A glutamate sits on a helix of the Trk system potassium uptake protein TrkA from Halobacteria, its negative charge right beside a row of hydrophobic leucines. What should a 63-residue minibinder offer such a site? All structures and binding outcomes here are computational estimates, and none has been measured.

Target sequence: MSHNYTESADDESTTEPGGADYYVLGGGVLGVAVARRLREREHTAVVVDDTVSTADVPVVDAAPTDTDALRDAGLSAASTAIVATCSDERNLLVAQLIRARFDGLRVVVLANADGRVGVFADAGHEPVCVTSAISDAVAEHV

Starting binder: SKRELIDEYARAFKEVVKKFGYSDEEAERRAEKLRRLFLRMIDTTTEETLRSLIRSAEAILAR

Computed backbone of the complex, before any changes:
């Protein structure tokens, strides 16, 4: 029961097709892995990438910069966008586009280079440092 | 030059923000912020990357 309007409230045809709480913008190995981990933790998550087609996570076939396609895919109703392309410069563009087009959306930005974490933080984004996370994990496994 | 490309990129981004419905003044503020952030990265970015970003912004404008 998704709404209290079965008889007298919102559209009771309430459905969940196409929507997700998390949109991972960028479908390289890291972006897909992030989406998979979110789904393993019982979150709804999709990947947005126009160069990737994978069977183990849902993919929206669109460029991460295509804000019209992001809106059509339901990003306006999501809780979080995770910007996860392999280019920090593109991640900054995407994050700025999302901030301009989608009010109230939490944006997490992956910083692939250590020196870029401060740039994203000063831009007002919530950065995650990829190189620190990966290097720590590798060092722990050796 | 990379500085000229950053300026071009900021101009294209301003037009994208205006296409989203922002006033000229608000779009200018957002574009100036983007320009300053890229100036901080100028030594570690490339002309090829900047041209790619400009193309991305122009593709949005062409829609």

That glutamate is the target's Glu89, and the leucines are Leu92, Leu93 and Leu97. The binder meets them with three helices. Each mutation is made in the working design, the best binder so far, which at first is the starting one.

What does Met41Asp do in the binder's second helix?

Result: The predicted effect is strongly negative. Met41 rests against the target's Arg116 and Val119, whereas the aspartate variant has no reliable pose. A short, charged side chain probably cannot replace methionine's long nonpolar reach.

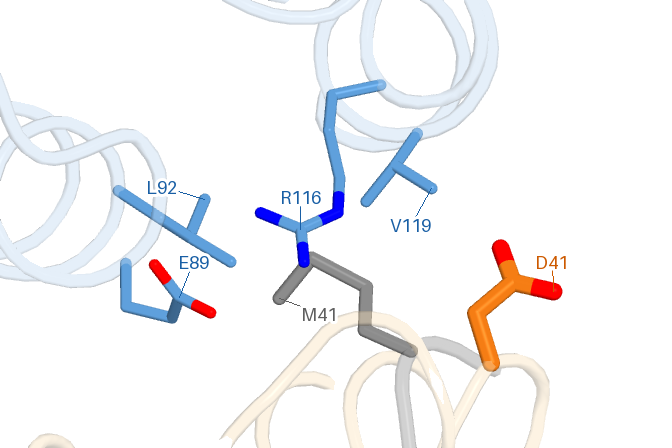
Met41Asp overlaid on the earlier pose, with the old side chain gray, the new one orange, and target residues Glu89, Leu92, Arg116 and Val119 blue. These views use one predicted model apiece and draw its polar contacts as dashes; the text goes by what most predictions agree on, which may be fewer bonds.

How does Ile60Tyr fare in the third helix?

Result: The modelled interaction gets much weaker. Ile60 lies against the target's Leu97, and with tyrosine the binder cannot be placed with confidence. The ring may be too bulky here.

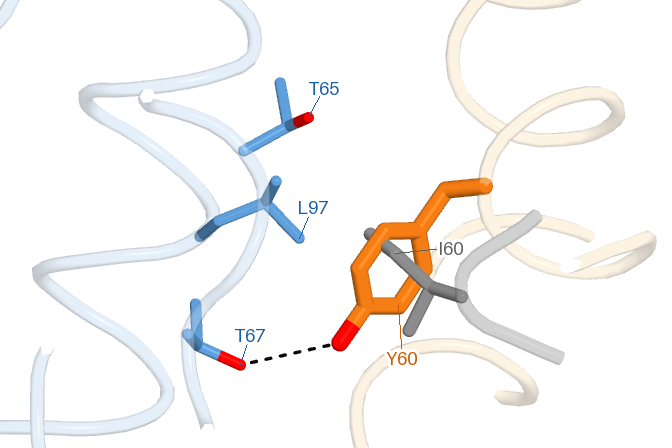
Ile60Tyr with target residues Thr65, Thr67 and Leu97.

What about Leu37Met, in the second helix?

Result: This mutation is expected to reduce affinity sharply. Leu37 nestles among the target's Leu92, Val119 and Ala123, but the variant yields no dependable complex. Since methionine is also hydrophobic, leucine's branched shape may be what this patch prefers.

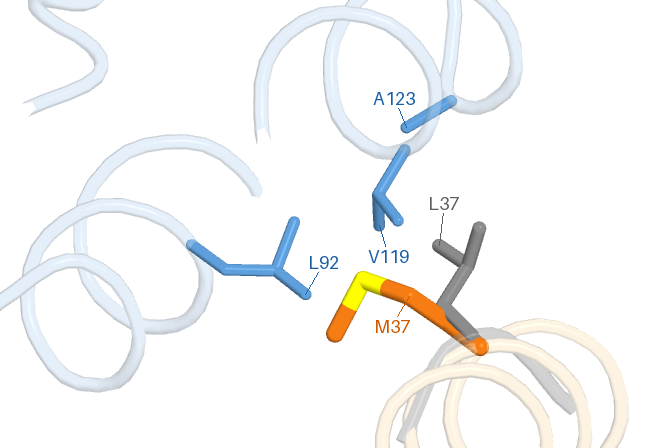
Leu37Met overlaid on the earlier pose, with target residues Leu92, Val119 and Ala123.

What happens when Ile60Val shortens a third-helix side chain?

Result: It is predicted to be harmful, so the starting binder remains the working design. Valine gives up isoleucine's packing with the target's Leu97 and only grazes Thr65 and Thr67. One carbon shorter, it seems to lose a contact without offering a substitute.

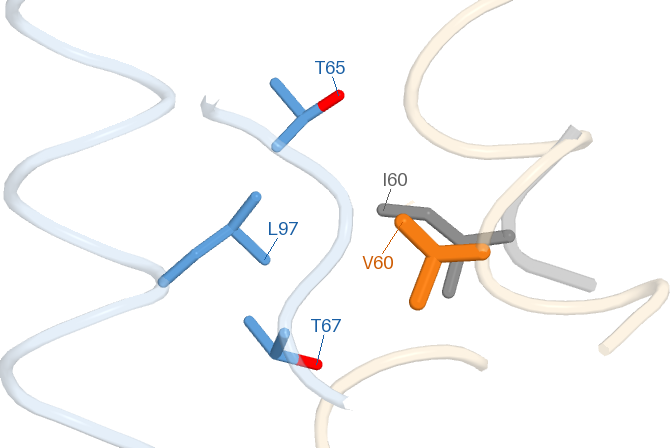
Ile60Val with target residues Thr65, Thr67 and Leu97.

What follows from Val17Met, in the first helix?

Result: The modelled interaction gets stronger, and Met17 enters the working design. Valine has no consistent target contact, while methionine reaches the target's Ala100. That nonpolar contact apparently outweighs the packing lost between binder Phe13 and target Leu97, and between binder Arg30 and Ala100.

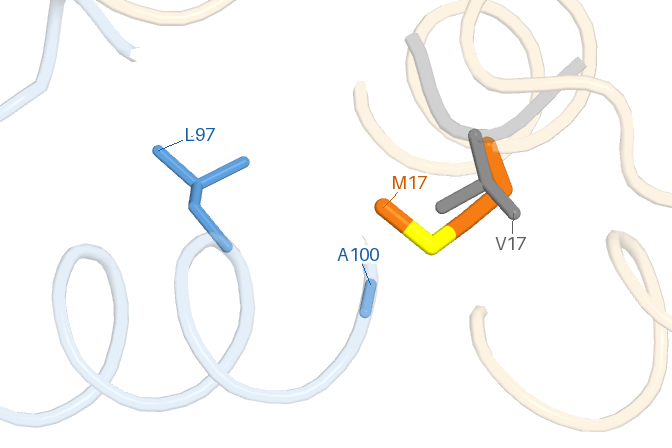
Val17Met with target residues Leu97 and Ala100.

Does reversing the charge of the binder's last residue, with Arg63Glu, matter?

Result: The predicted effect is neutral, and Arg63 stays. Its salt bridges with the target's Asp66 and Asp68 give way to neighbouring negative charges. These contacts do not explain the indifference, though a chain end may be mobile enough to ease repulsion.

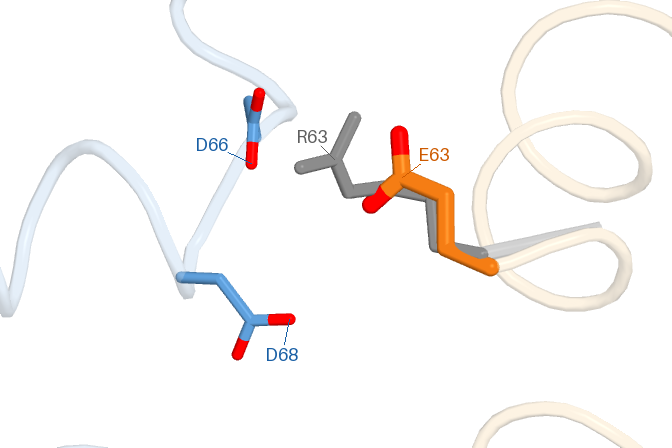
Arg63Glu with target residues Asp66 and Asp68.

How does the third helix take Ser52Lys?

Result: The mutation is predicted to be very harmful. Ser52 hydrogen-bonds to the target's Arg90, and no trustworthy pose emerges with lysine. A long, positive side chain would plausibly crowd and repel that arginine.

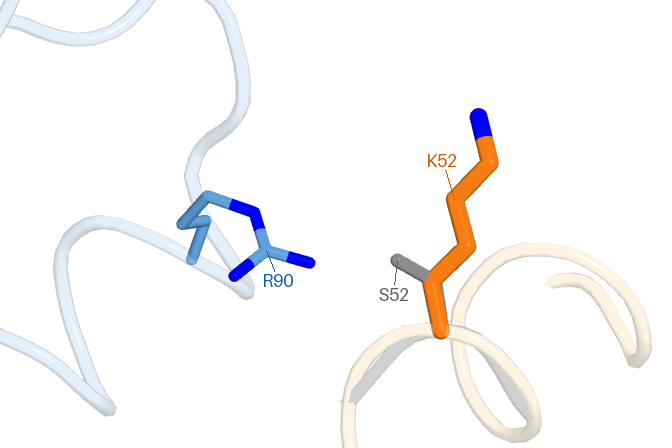
Ser52Lys overlaid on the earlier pose, with target residue Arg90.

And Thr45Lys, in the loop between the second and third helices?

Result: Affinity is expected to fall steeply. Thr45 both hydrogen-bonds to the target's Glu89 and presses against it, while the variant's placement is uncertain. Lysine could in principle pair with glutamate, so threonine's compact fit seems to count for more than opposite charge.

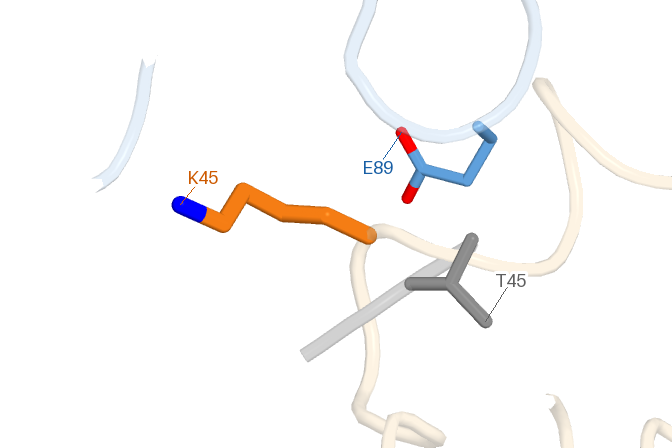
Thr45Lys overlaid on the earlier pose, with target residue Glu89.

What does Lys33Gln do in the second helix?

Result: The predicted effect is positive, and Gln33 is carried forward. Lysine touches the target's Ala123 and hydrogen-bonds to its backbone, whereas glutamine only brushes Gln96, Asp122 and Ala123. These lighter contacts leave the gain unexplained.

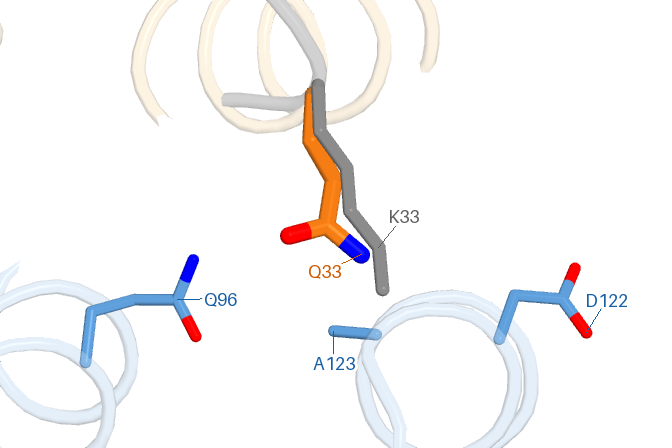
Lys33Gln with target residues Gln96, Asp122 and Ala123.

Back in the first helix, what comes of Met17Arg?

Result: The modelled interaction gets far weaker. Met17 covers the target's Ala100, but the arginine variant finds no convincing pose. Methionine outdoes both valine and arginine, which suggests that this spot rewards length without charge.

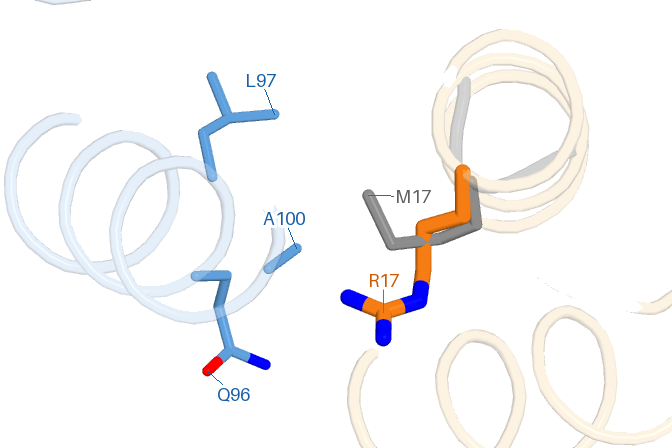
Met17Arg overlaid on the earlier pose, with target residues Gln96, Leu97 and Ala100.

What if Phe38Ile removes a ring from the second helix?

Result: This is expected to enhance affinity, and Ile38 joins the working design. Phenylalanine contacts the target's Glu89 and Leu92, and isoleucine keeps only Glu89. Elsewhere, binder Gln33 gains a hydrogen bond to target Gln96, and binder Met41 trades target Val119 for Asp88 and Glu89. Binder Thr44 loses its backbone hydrogen bond to target Arg116. The smaller side chain may let the helix settle differently, so that the benefit arrives through its neighbours.

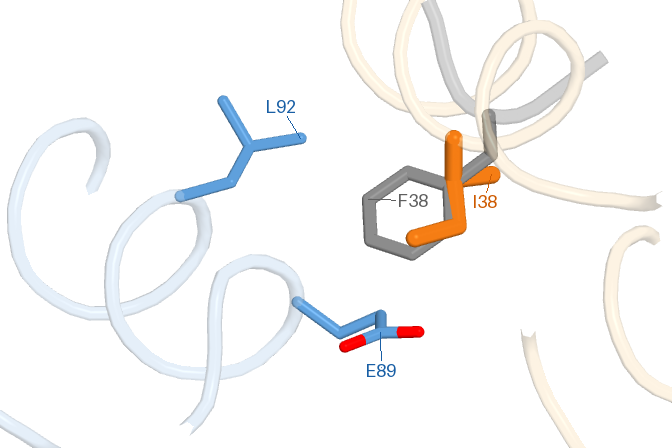
Phe38Ile with target residues Glu89 and Leu92.

One turn along that helix, how does Met41Val fare?

Result: The predicted effect is strongly negative. Met41 now spans the target's Asp88, Glu89, Leu92 and Arg116, and valine retains only Arg116. Binder Ile38 picks up Leu92, evidently without making up the loss. Together with Met41Asp, this points to a need for a long side chain.

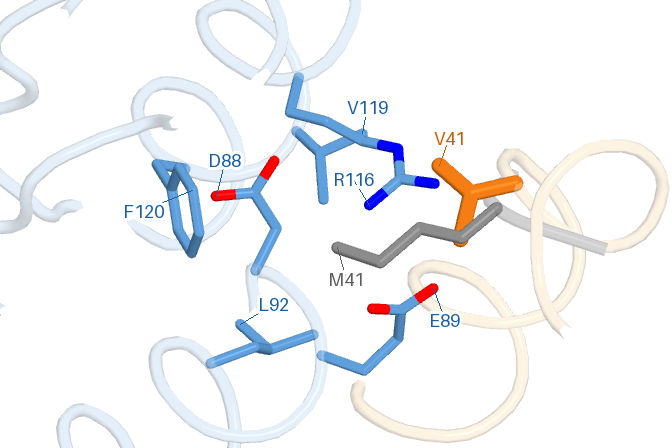
Met41Val with target residues Asp88, Glu89, Leu92, Arg116, Val119 and Phe120.

What happens when Ile60Glu puts a charge into the third helix?

Result: Predicted affinity is about unchanged, and Ile60 stays. In place of packing with the target's Leu97, glutamate lies against Thr67, hydrogen-bonds to its side chain and backbone, and forms a salt bridge with Arg101. It also sits near the target's negative Asp66. Gains and costs may cancel, with polar bonds supplying compensation that valine cannot.

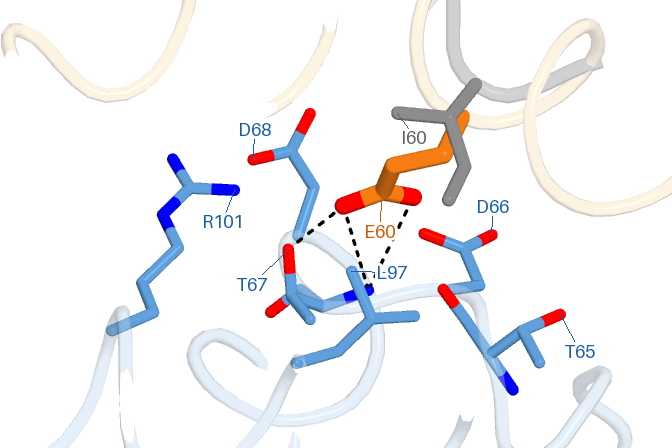
Ile60Glu with target residues Thr65, Asp66, Thr67, Asp68, Leu97 and Arg101.

What about Tyr22Val, in the loop after the first helix?

Result: It is predicted to be harmless, though it is not adopted. Tyrosine leans on the target's Ala100 and hydrogen-bonds to its backbone, while valine makes no lasting contact. Binder Met41 also exchanges target Leu92 for Val119. Tyrosine's contacts appear dispensable, perhaps because binder Met17 and Phe20 also cover Ala100.

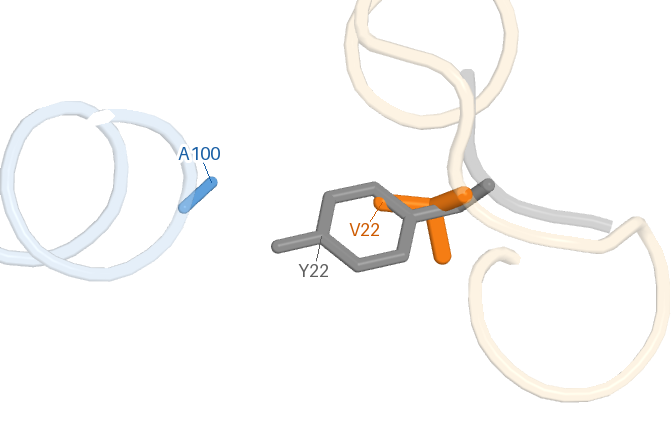
Tyr22Val with target residue Ala100.

How does the first helix respond to Val16Phe?

Result: The modelled interaction gets much weaker. Valine only skims the target's Leu97, and phenylalanine packs against it. Although binder Met41 gains target Val119, the binder's Gln33, Leu53 and Ile60 lose their respective contacts with the target's Gln96, Leu93 and Leu97. The ring may wedge the rest of the interface apart.

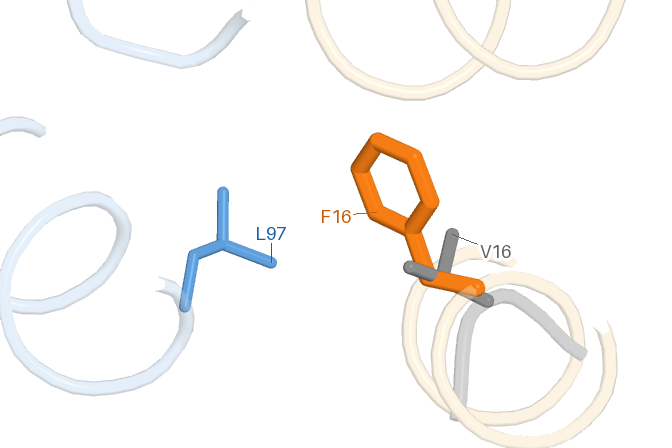
Val16Phe with target residue Leu97.

And Val16Leu, at the same position?

Result: The predicted effect is neutral, so Val16 remains. Leucine also reaches the target's Leu97, while binder Ile60 shifts from Leu97 to target Thr65. This looks like an exchange of contacts, without the wider disturbance that accompanies phenylalanine.

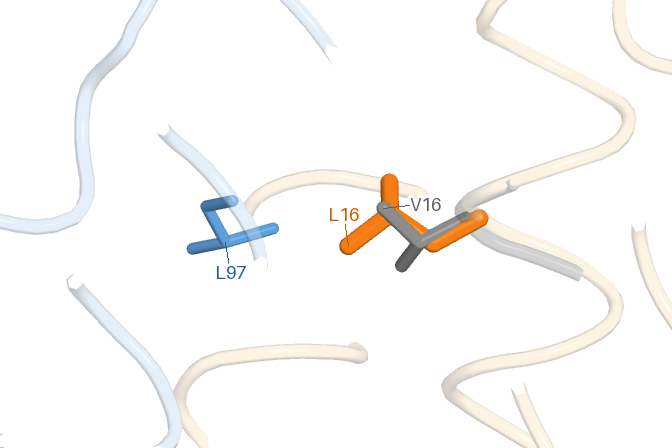
Val16Leu with target residue Leu97.

What does the polar mutation Ile38Gln do in the second helix?

Result: The modelled interaction is about as strong as before, and Ile38 is kept. Isoleucine sits against the target's Glu89, whereas glutamine makes only glancing contact with Glu89 and Leu92. Their similar outcomes suggest that the earlier gain owes more to removing phenylalanine than to isoleucine's own packing.

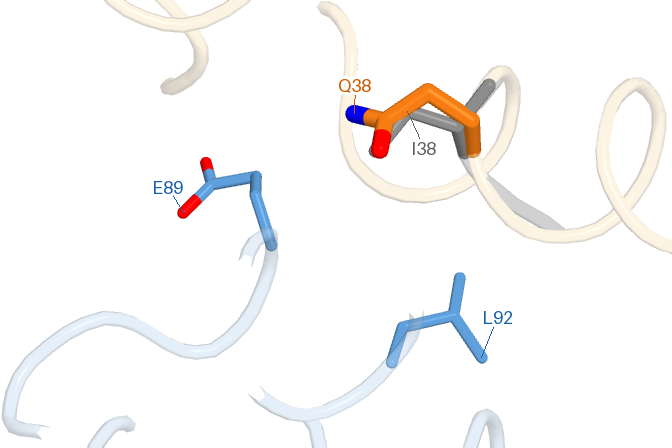
Ile38Gln with target residues Glu89 and Leu92.

The best design overall carries Val17Met, Lys33Gln and Phe38Ile. Its interface is predicted with confidence, and its modelled interaction is far stronger than that of the starting binder.

Final binder: SKRELIDEYARAFKEVMKKFGYSDEEAERRAEQLRRLILRMIDTTTEETLRSLIRSAEAILAR

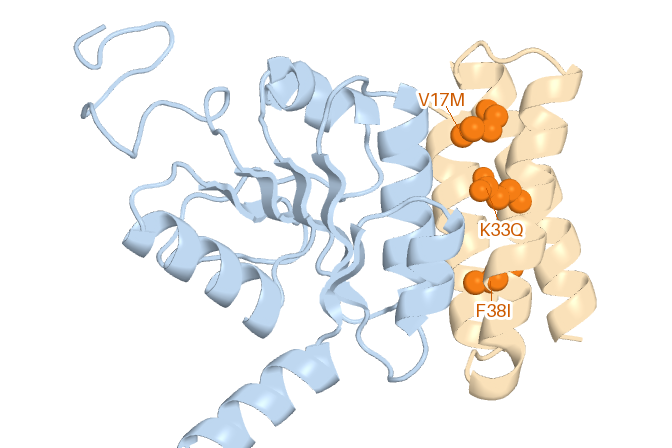
The final complex, with the target pale blue, the binder pale orange, and the side chains from Val17Met, Lys33Gln and Phe38Ile as orange spheres.

So what does this target want? The predictions favor closely fitted nonpolar side chains: leucine at binder position 37 for the target's Leu92, Val119 and Ala123, methionine at 41 reaching from Glu89 to Arg116, and methionine at 17 over Ala100. They also favor the small, polar Thr45 and Ser52 opposite the target's Glu89 and Arg90. The binder's Tyr9, Phe13, Phe20, Leu34 and Leu53 cover the leucine row, although no mutation tests them.

Glutamine is preferred to lysine at binder position 33, and isoleucine or glutamine suits 38. Position 60 accepts either isoleucine's packing or glutamate's polar bonds, while 22 and 63 tolerate the mutations tried. The predictions argue against aromatic rings at 16, 38 and 60, shorter side chains at 41 and 60, methionine at 37, and long positive side chains at 17, 45 and 52, even where the target offers an opposite charge.